Mutations in a minibinder against the 24 kD subunit of NADH:ubiquinone oxidoreductase

The target was the bacterial NADH:ubiquinone oxidoreductase 24 kD subunit.

Target sequence: MKHEIVICMGSSCFARGNRKHLLMIEQYLADHGLSESVVLTGSRCEDQCRCGPNIRIDGQLYGDINGERLLELLSRHLAG

Starting binder sequence: GSMSYKELERRFLEKFESLARQGIISQDFVDSVMRAIEILYKSTGDLDFIFEIFQSMYDELVAEAEAQ

This is the structural model for those sequences.
């Protein structure tokens, strides 16, 4: 099954942490050999950017993401 | 669109560096944007989509700066 991660690239989400989160996701996918089985894409600002920074994994929206929470979510969704 | 990846990259570098020269964003922010363009293009291969996303970010930054 192919996974999808959508990271909010709105200026607020990007400034508030998603620029770092994107690097963490890329590294995680590379470290686990998942770069070709996970589609990593971006989105424009959505109505929920006030609760950001936002990331969607396999359709599930997560707000107020930090690095520790991001790693937990990646493991939950991608590690099987 | 017939824009190449190198042309898209060059255009956004010019746009975001202009904002940095105006003090709207830091050079670190520019570097992060350019890295993000590369990462998302490598994963999606979709130049038009990448252009849309980062043009939207640029427009938001300009609008925020004008509201100050």
């Amino acid at each position: 099954m192919k996974h999808e991660i959508v990271i909010c690239m709105g200026s607020s989400c990007f400034a508030r942490g998603n620029r770092k989160h994107l690097l963490m996701i890329e590294q995680y996918l590379a470290d686990h050999g998942l770069s070709e089985s996970v589609v990593l894409t971006g989105s424009r600002c959505e109505d929920q950017c006030r609760c950001g920074p936002n990331i969607r994994i396999d359709g599930q929206l997560y707000g107020d993401i930090n690095g520790e929470r991001l790693l937990e979510l990646l493991s939950r969704h991608l590690a099987g | 669109g017939s824009m190449s990846y190198k042309e898209l990259e060059r255009r956004f570098l010019e746009k975001f560096e202009s904002l940095a020269r105006q003090g709207i964003i830091s050079q670190d922010f520019v570097d992060s944007v350019m890295r993000a363009i590369e990462i998302l293009y490598k994963s999606t291969g979709d130049l038009d989509f990448i252009f849309e996303i980062f043009q939207s970010m640029y427009d938001e930054l300009v609008a925020e700066a004008e509201a100050q």

All structures and changes in binding described here were computed by a model, and none was measured.

Round 1. Ala36Leu enlarged a residue in binder helix 2 that lay against target Phe14. The variant came out far behind the starting design in the prediction and was dropped. It could not be placed reliably on the target, possibly because the space beside the Phe14 ring admitted a methyl group but not a branched leucine.

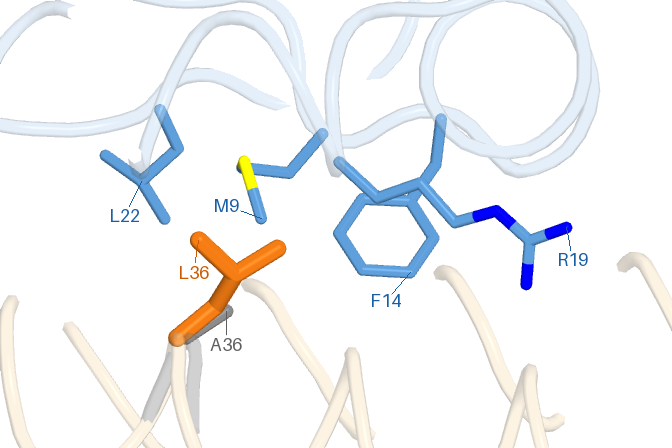
Ala36Leu laid onto the earlier pose near target Phe14 and Leu22, with the old side chain gray, the new one orange and target residues blue. Each close-up shows one of several predicted models, with close polar atoms joined by dashes; the text counts only contacts that most of the models share.

Round 2. Glu60Asp shortened a helix 3 side chain that hydrogen-bonded to target Ser11, including its backbone. The modelled interface was essentially unchanged, and glutamate stayed. Asp60 only grazed Ser11, which suggested that these hydrogen bonds contributed little, perhaps because water could satisfy the same groups.

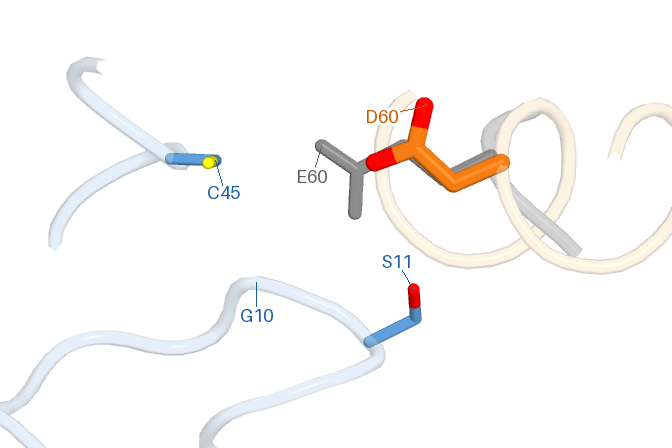
Glu60Asp beside target Gly10, Ser11 and Cys45.

Round 3. Met57Phe replaced a helix 3 methionine that rested on target Met9, Ser11 and Phe14. The modelled interface deteriorated, and the mutation was discarded. Phe57 still met Ser11 and Phe14 but exchanged Met9 for Gly10, while binder Leu61 lost contact with Ser11. A rigid ring probably followed this surface less closely than flexible methionine.

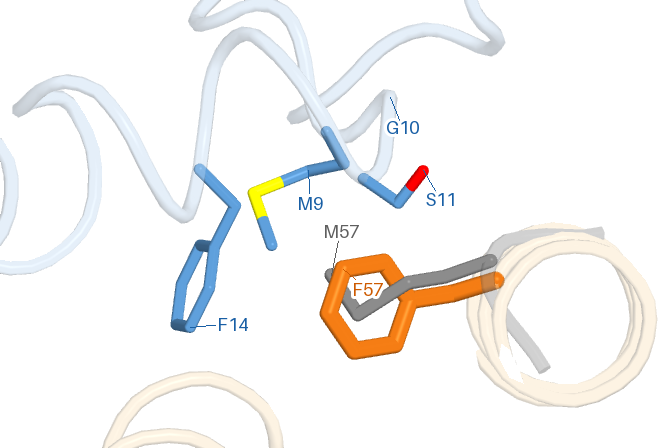
Met57Phe with target Met9, Gly10, Ser11 and Phe14.

Round 4. Ser32Phe put an aromatic ring at a helix 2 position that touched target Phe14 and Arg19. This variant fell far behind in the prediction and was not kept. No dependable bound arrangement emerged, and the likeliest reason was a lack of room beside those two large target side chains.

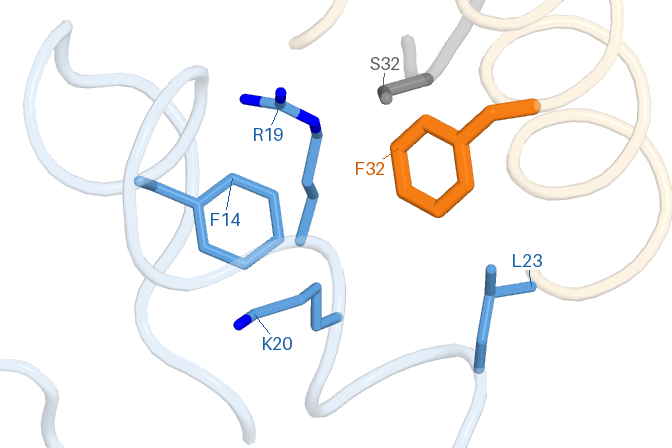
Ser32Phe near target Phe14, Arg19 and Leu23.

Round 5. Ile53Tyr altered a helix 3 residue in contact with target Met9, Ser43 and Arg44. The modelled interface deteriorated sharply, so isoleucine remained. The binder's position became uncertain, perhaps because the broad, rigid tyrosine ring could not fit between Met9 and the adjacent target strand.

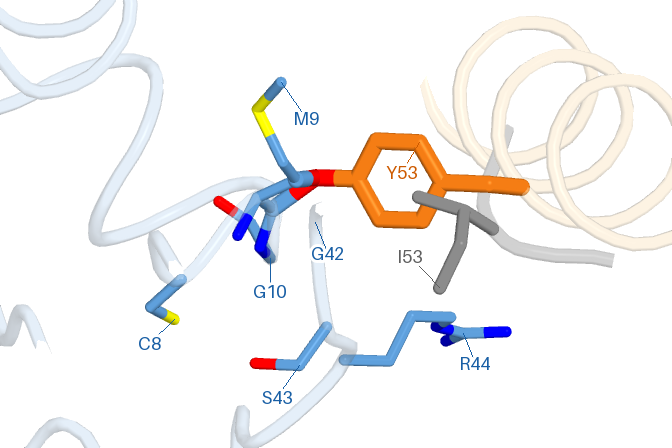
Ile53Tyr with target Met9, Gly42, Ser43 and Arg44.

Round 6. Phe29Trp enlarged the helix 2 aromatic residue that sat against target Phe14 and Ala15. The modelled interface improved, and this variant became the working design. Trp29 kept both contacts and also reached target Ser11. Elsewhere, binder Leu40 gained target Leu22, while binder Ala36 and Ile53 lost target Phe14 and Arg44, respectively. The larger indole ring plausibly helped by covering more of the surface around Phe14.

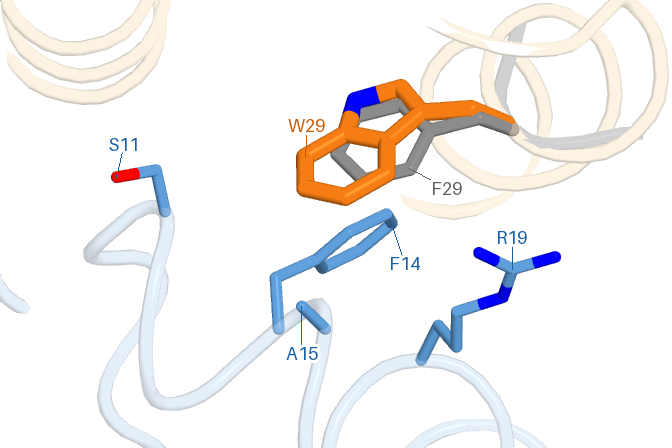
Phe29Trp with target Ser11, Phe14, Ala15 and Arg19.

Round 7. Phe12Ile in helix 1 and Tyr58His in helix 3 together replaced two residues with no persistent target contact. The pair came out ahead in the prediction, and both entered the working design. Neither new residue engaged the target. Binder Leu40 lost target Met9 and Leu22, and binder Glu60 lost a hydrogen bond to target Ser11. These changes did not explain the gain, which could not be assigned to either mutation alone.

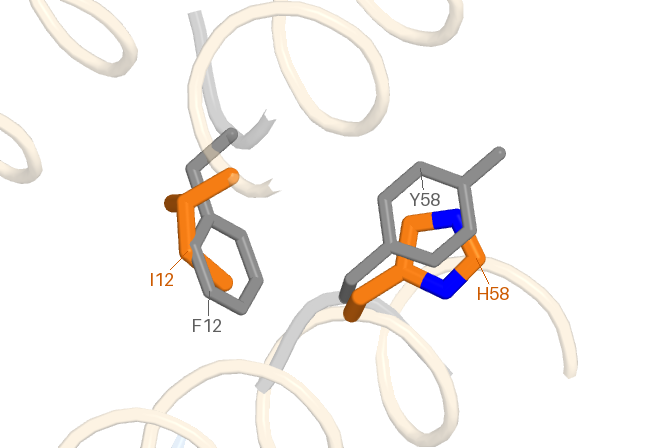
Phe12Ile and Tyr58His, with no target residue close enough to be drawn.

Round 8. Ile53Lys introduced a charge where isoleucine now lay against target Met9 and Gly42. The prediction put the variant far behind the working design, and it was set aside. The model found no convincing placement for it, consistent with the cost of burying a charged amine against a largely nonpolar patch.

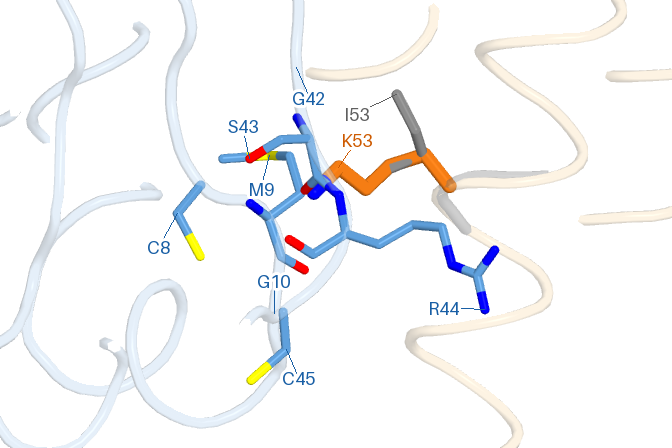
Ile53Lys laid onto the earlier pose near target Met9, Gly42 and Arg44.

Round 9. Asp48Glu lengthened an acidic helix 3 residue that had no regular contact with the target. The two designs came out about level in the prediction, and aspartate was retained. Glu48 also stayed off the interface, so a mutation that preserved the charge presumably had little to alter.

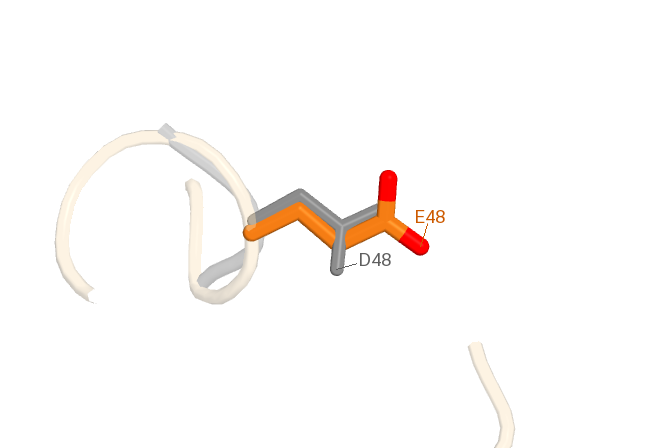
Asp48Glu, with no target residue near enough to show.

Round 10. Ser43Phe replaced a serine in binder helix 2 that touched target Leu40 and hydrogen-bonded to its backbone. The modelled interface held about steady, and the mutation was not adopted. Phe43 lacked that bond but lay against target Leu29, Ser35 and Leu40. Binder Leu40 exchanged target Leu40 for Leu22, and binder Glu60 regained its bond to target Ser11. The new contacts may have offset those that were lost.

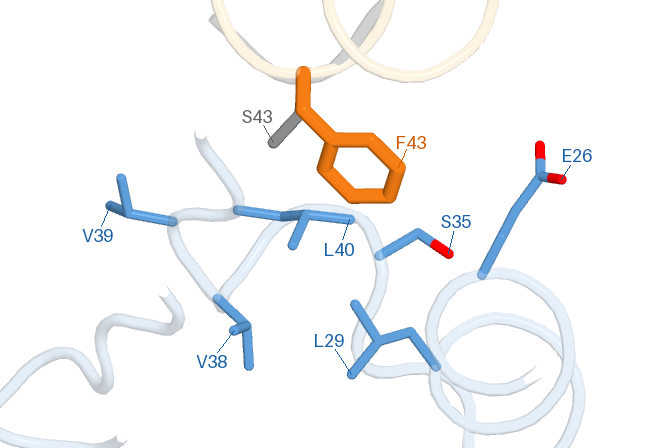
Binder Ser43Phe with target Leu29, Ser35 and Leu40.

Round 11. Trp29Lys removed the ring that covered target Ser11, Phe14 and Ala15. A large deterioration of the modelled interface followed, and tryptophan was kept. No reliable complex was predicted. Lysine lacked the flat face shared by phenylalanine and tryptophan, and its charge may have been unfavorable near target Arg19.

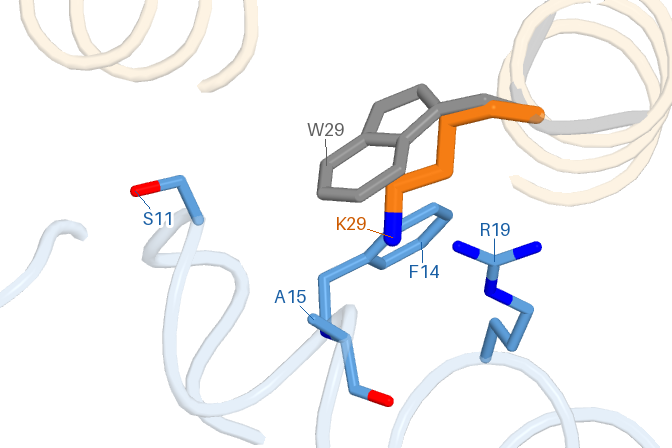
Trp29Lys laid onto the earlier pose beside target Phe14, Ala15 and Arg19.

Round 12. Ile53Met placed an unbranched nonpolar side chain at the position touching target Met9 and Gly42. The prediction was roughly a tie, which left the working design as it was. Met53 kept both contacts and added target Ser43 and Arg44, and binder Glu60 recovered its bond to target Ser11. Taken with the tyrosine and lysine results, this suggested that the site needed a nonpolar residue of moderate size and gained little from extra reach.

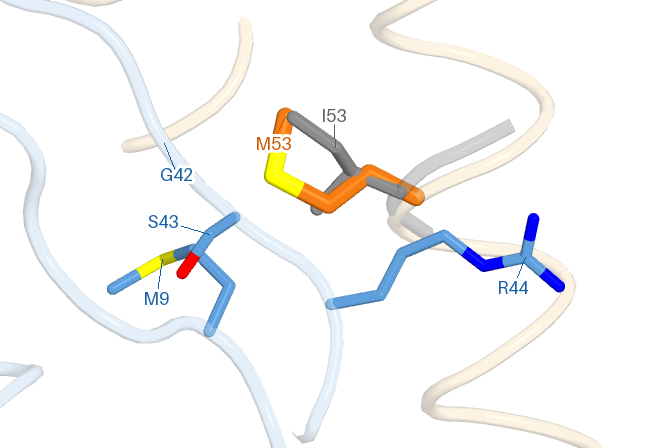
Ile53Met with target Met9, Gly42, Ser43 and Arg44.

Round 13. Asp28Leu and Ser32Thr were made together in helix 2, where Asp28 brushed target Arg19 and Ser32 met both Phe14 and Arg19. The pair came out behind in the prediction and was dropped. Leu28 made no lasting target contact, Thr32 kept the partners of serine, and binder Trp29 lost target Ser11. The added methyl group may have displaced the tryptophan, or removing an acid near Arg19 may have cost some attraction, but the two effects were not separated.

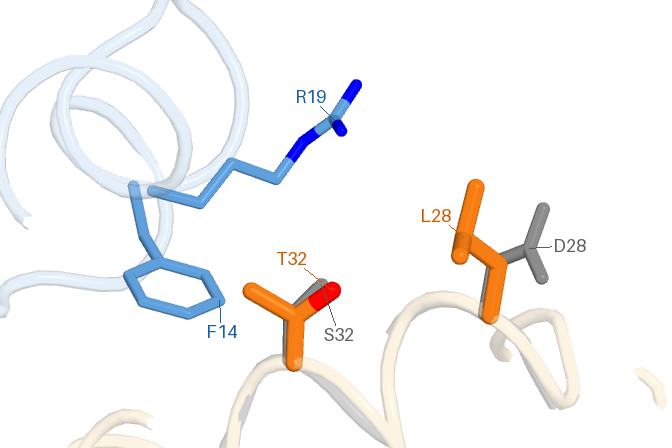
Asp28Leu and Ser32Thr near target Phe14 and Arg19.

Round 14. Leu47Ala trimmed a helix 3 residue that made no sustained contact with the target. The modelled interface improved, and the mutation joined the working design. Ala47 likewise stayed clear of the target, and the salt bridge from binder Arg35 to target Glu26 disappeared. The contacts offered no explanation for the improvement.

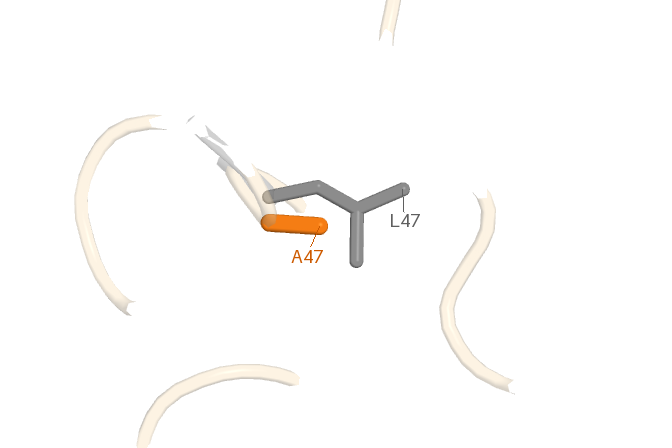
Leu47Ala, with no target residue within drawing distance.

Round 15. Ile39Pro changed a helix 2 residue that leaned on target Leu22 and Glu26. The variant finished far behind in the prediction and was discarded. Its placement on the target was unresolved. Proline cannot donate a backbone hydrogen bond, so it probably distorted the helix as well as removing the packing that isoleucine supplied.

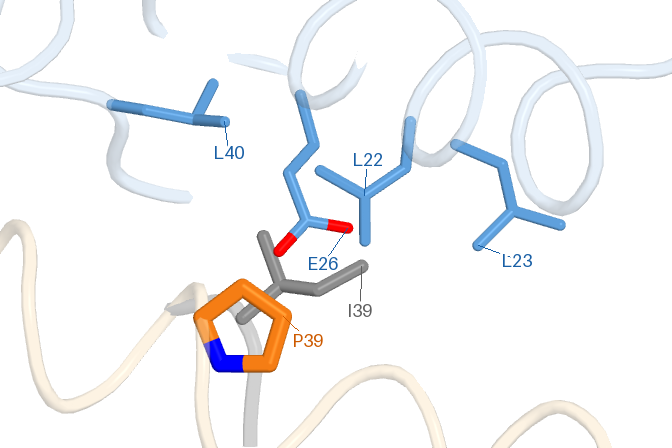
Ile39Pro laid onto the earlier pose near target Leu22, Leu23 and Glu26.

Round 16. Phe54Tyr added a hydroxyl group to the helix 3 ring that touched target Met9. The modelled interface deteriorated, and phenylalanine stayed. Tyr54 still touched Met9, so the contacts alone did not account for the result. The hydroxyl may have been held in nonpolar surroundings without a hydrogen-bond partner.

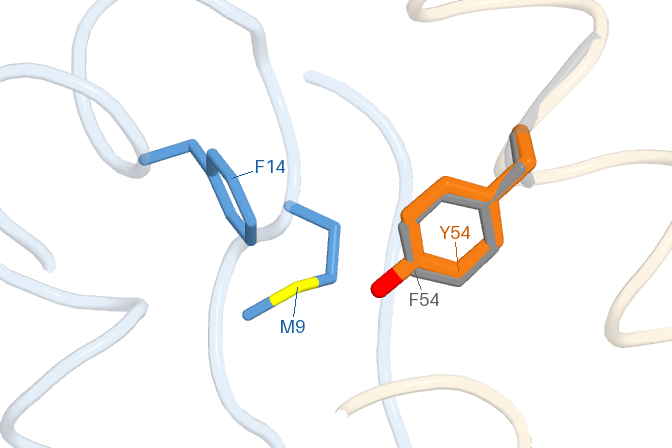
Phe54Tyr beside target Met9 and Phe14.

Round 17. Ile39Asn put a polar amide in place of the isoleucine lying against target Leu22 and Glu26. It came out far behind in the prediction and was not carried forward. The model gave no trustworthy bound structure. Like proline, asparagine gave up much of the nonpolar surface and is poorly suited to a helix, so lost packing, a less stable helix or both could have been responsible.

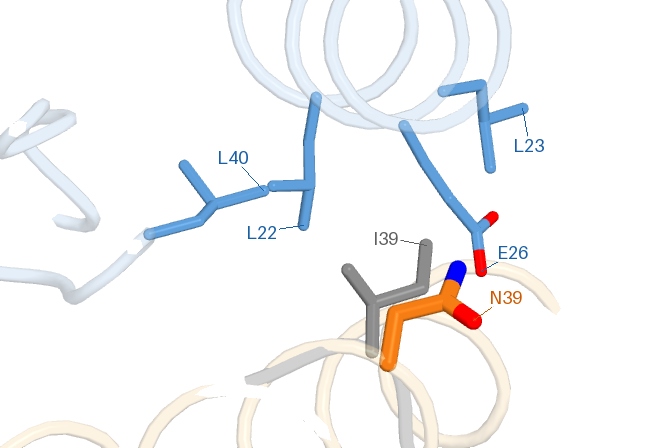
Ile39Asn laid onto the earlier pose near target Leu22, Glu26 and Leu40.

The best design overall was the working design from round 14, which carried Phe12Ile, Phe29Trp, Leu47Ala and Tyr58His. It came out far ahead of the starting design in the prediction, and its interface was modelled with confidence.

Final binder sequence: GSMSYKELERRILEKFESLARQGIISQDWVDSVMRAIEILYKSTGDADFIFEIFQSMHDELVAEAEAQ

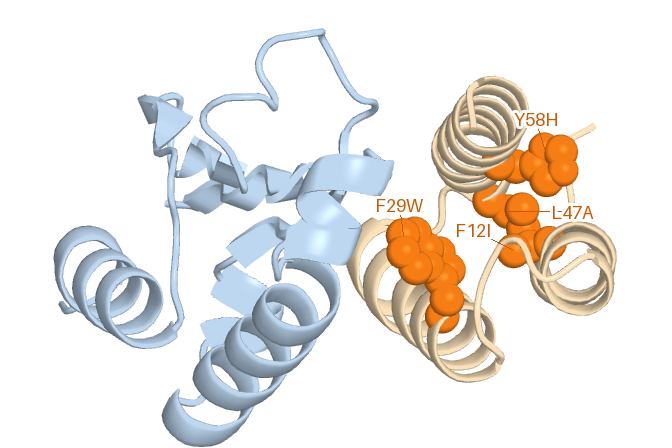
The final complex, with the target pale blue, the binder pale orange and the side chains that differ from the start as orange spheres.

The predictions favored a binder that covered target Met9, Phe14 and Leu22 with closely fitting nonpolar side chains from helices 2 and 3. Around Phe14, this meant an aromatic residue at binder position 29, preferably tryptophan, alongside Val33 and small residues at 32 and 36. Around Met9, it meant flexible methionine at 57, phenylalanine at 54, and isoleucine or methionine at 53. Against Leu22, isoleucine at 39 was strongly preferred to both alternatives tried.

Polar contacts bordered these patches in the final model, including salt bridges from binder Asp28 and Lys42 to target Arg19 and Glu26, respectively, although neither was tested alone. The hydrogen bonds of binder Ser43 and Glu60 could be traded or lost at little predicted cost, and positions away from the interface also affected the outcome. The changes that the predictions disfavored most were large side chains at 32 or 36, lysine at 29 or 53, tyrosine at 53, and proline or asparagine at 39, followed by tyrosine at 54 and phenylalanine at 57.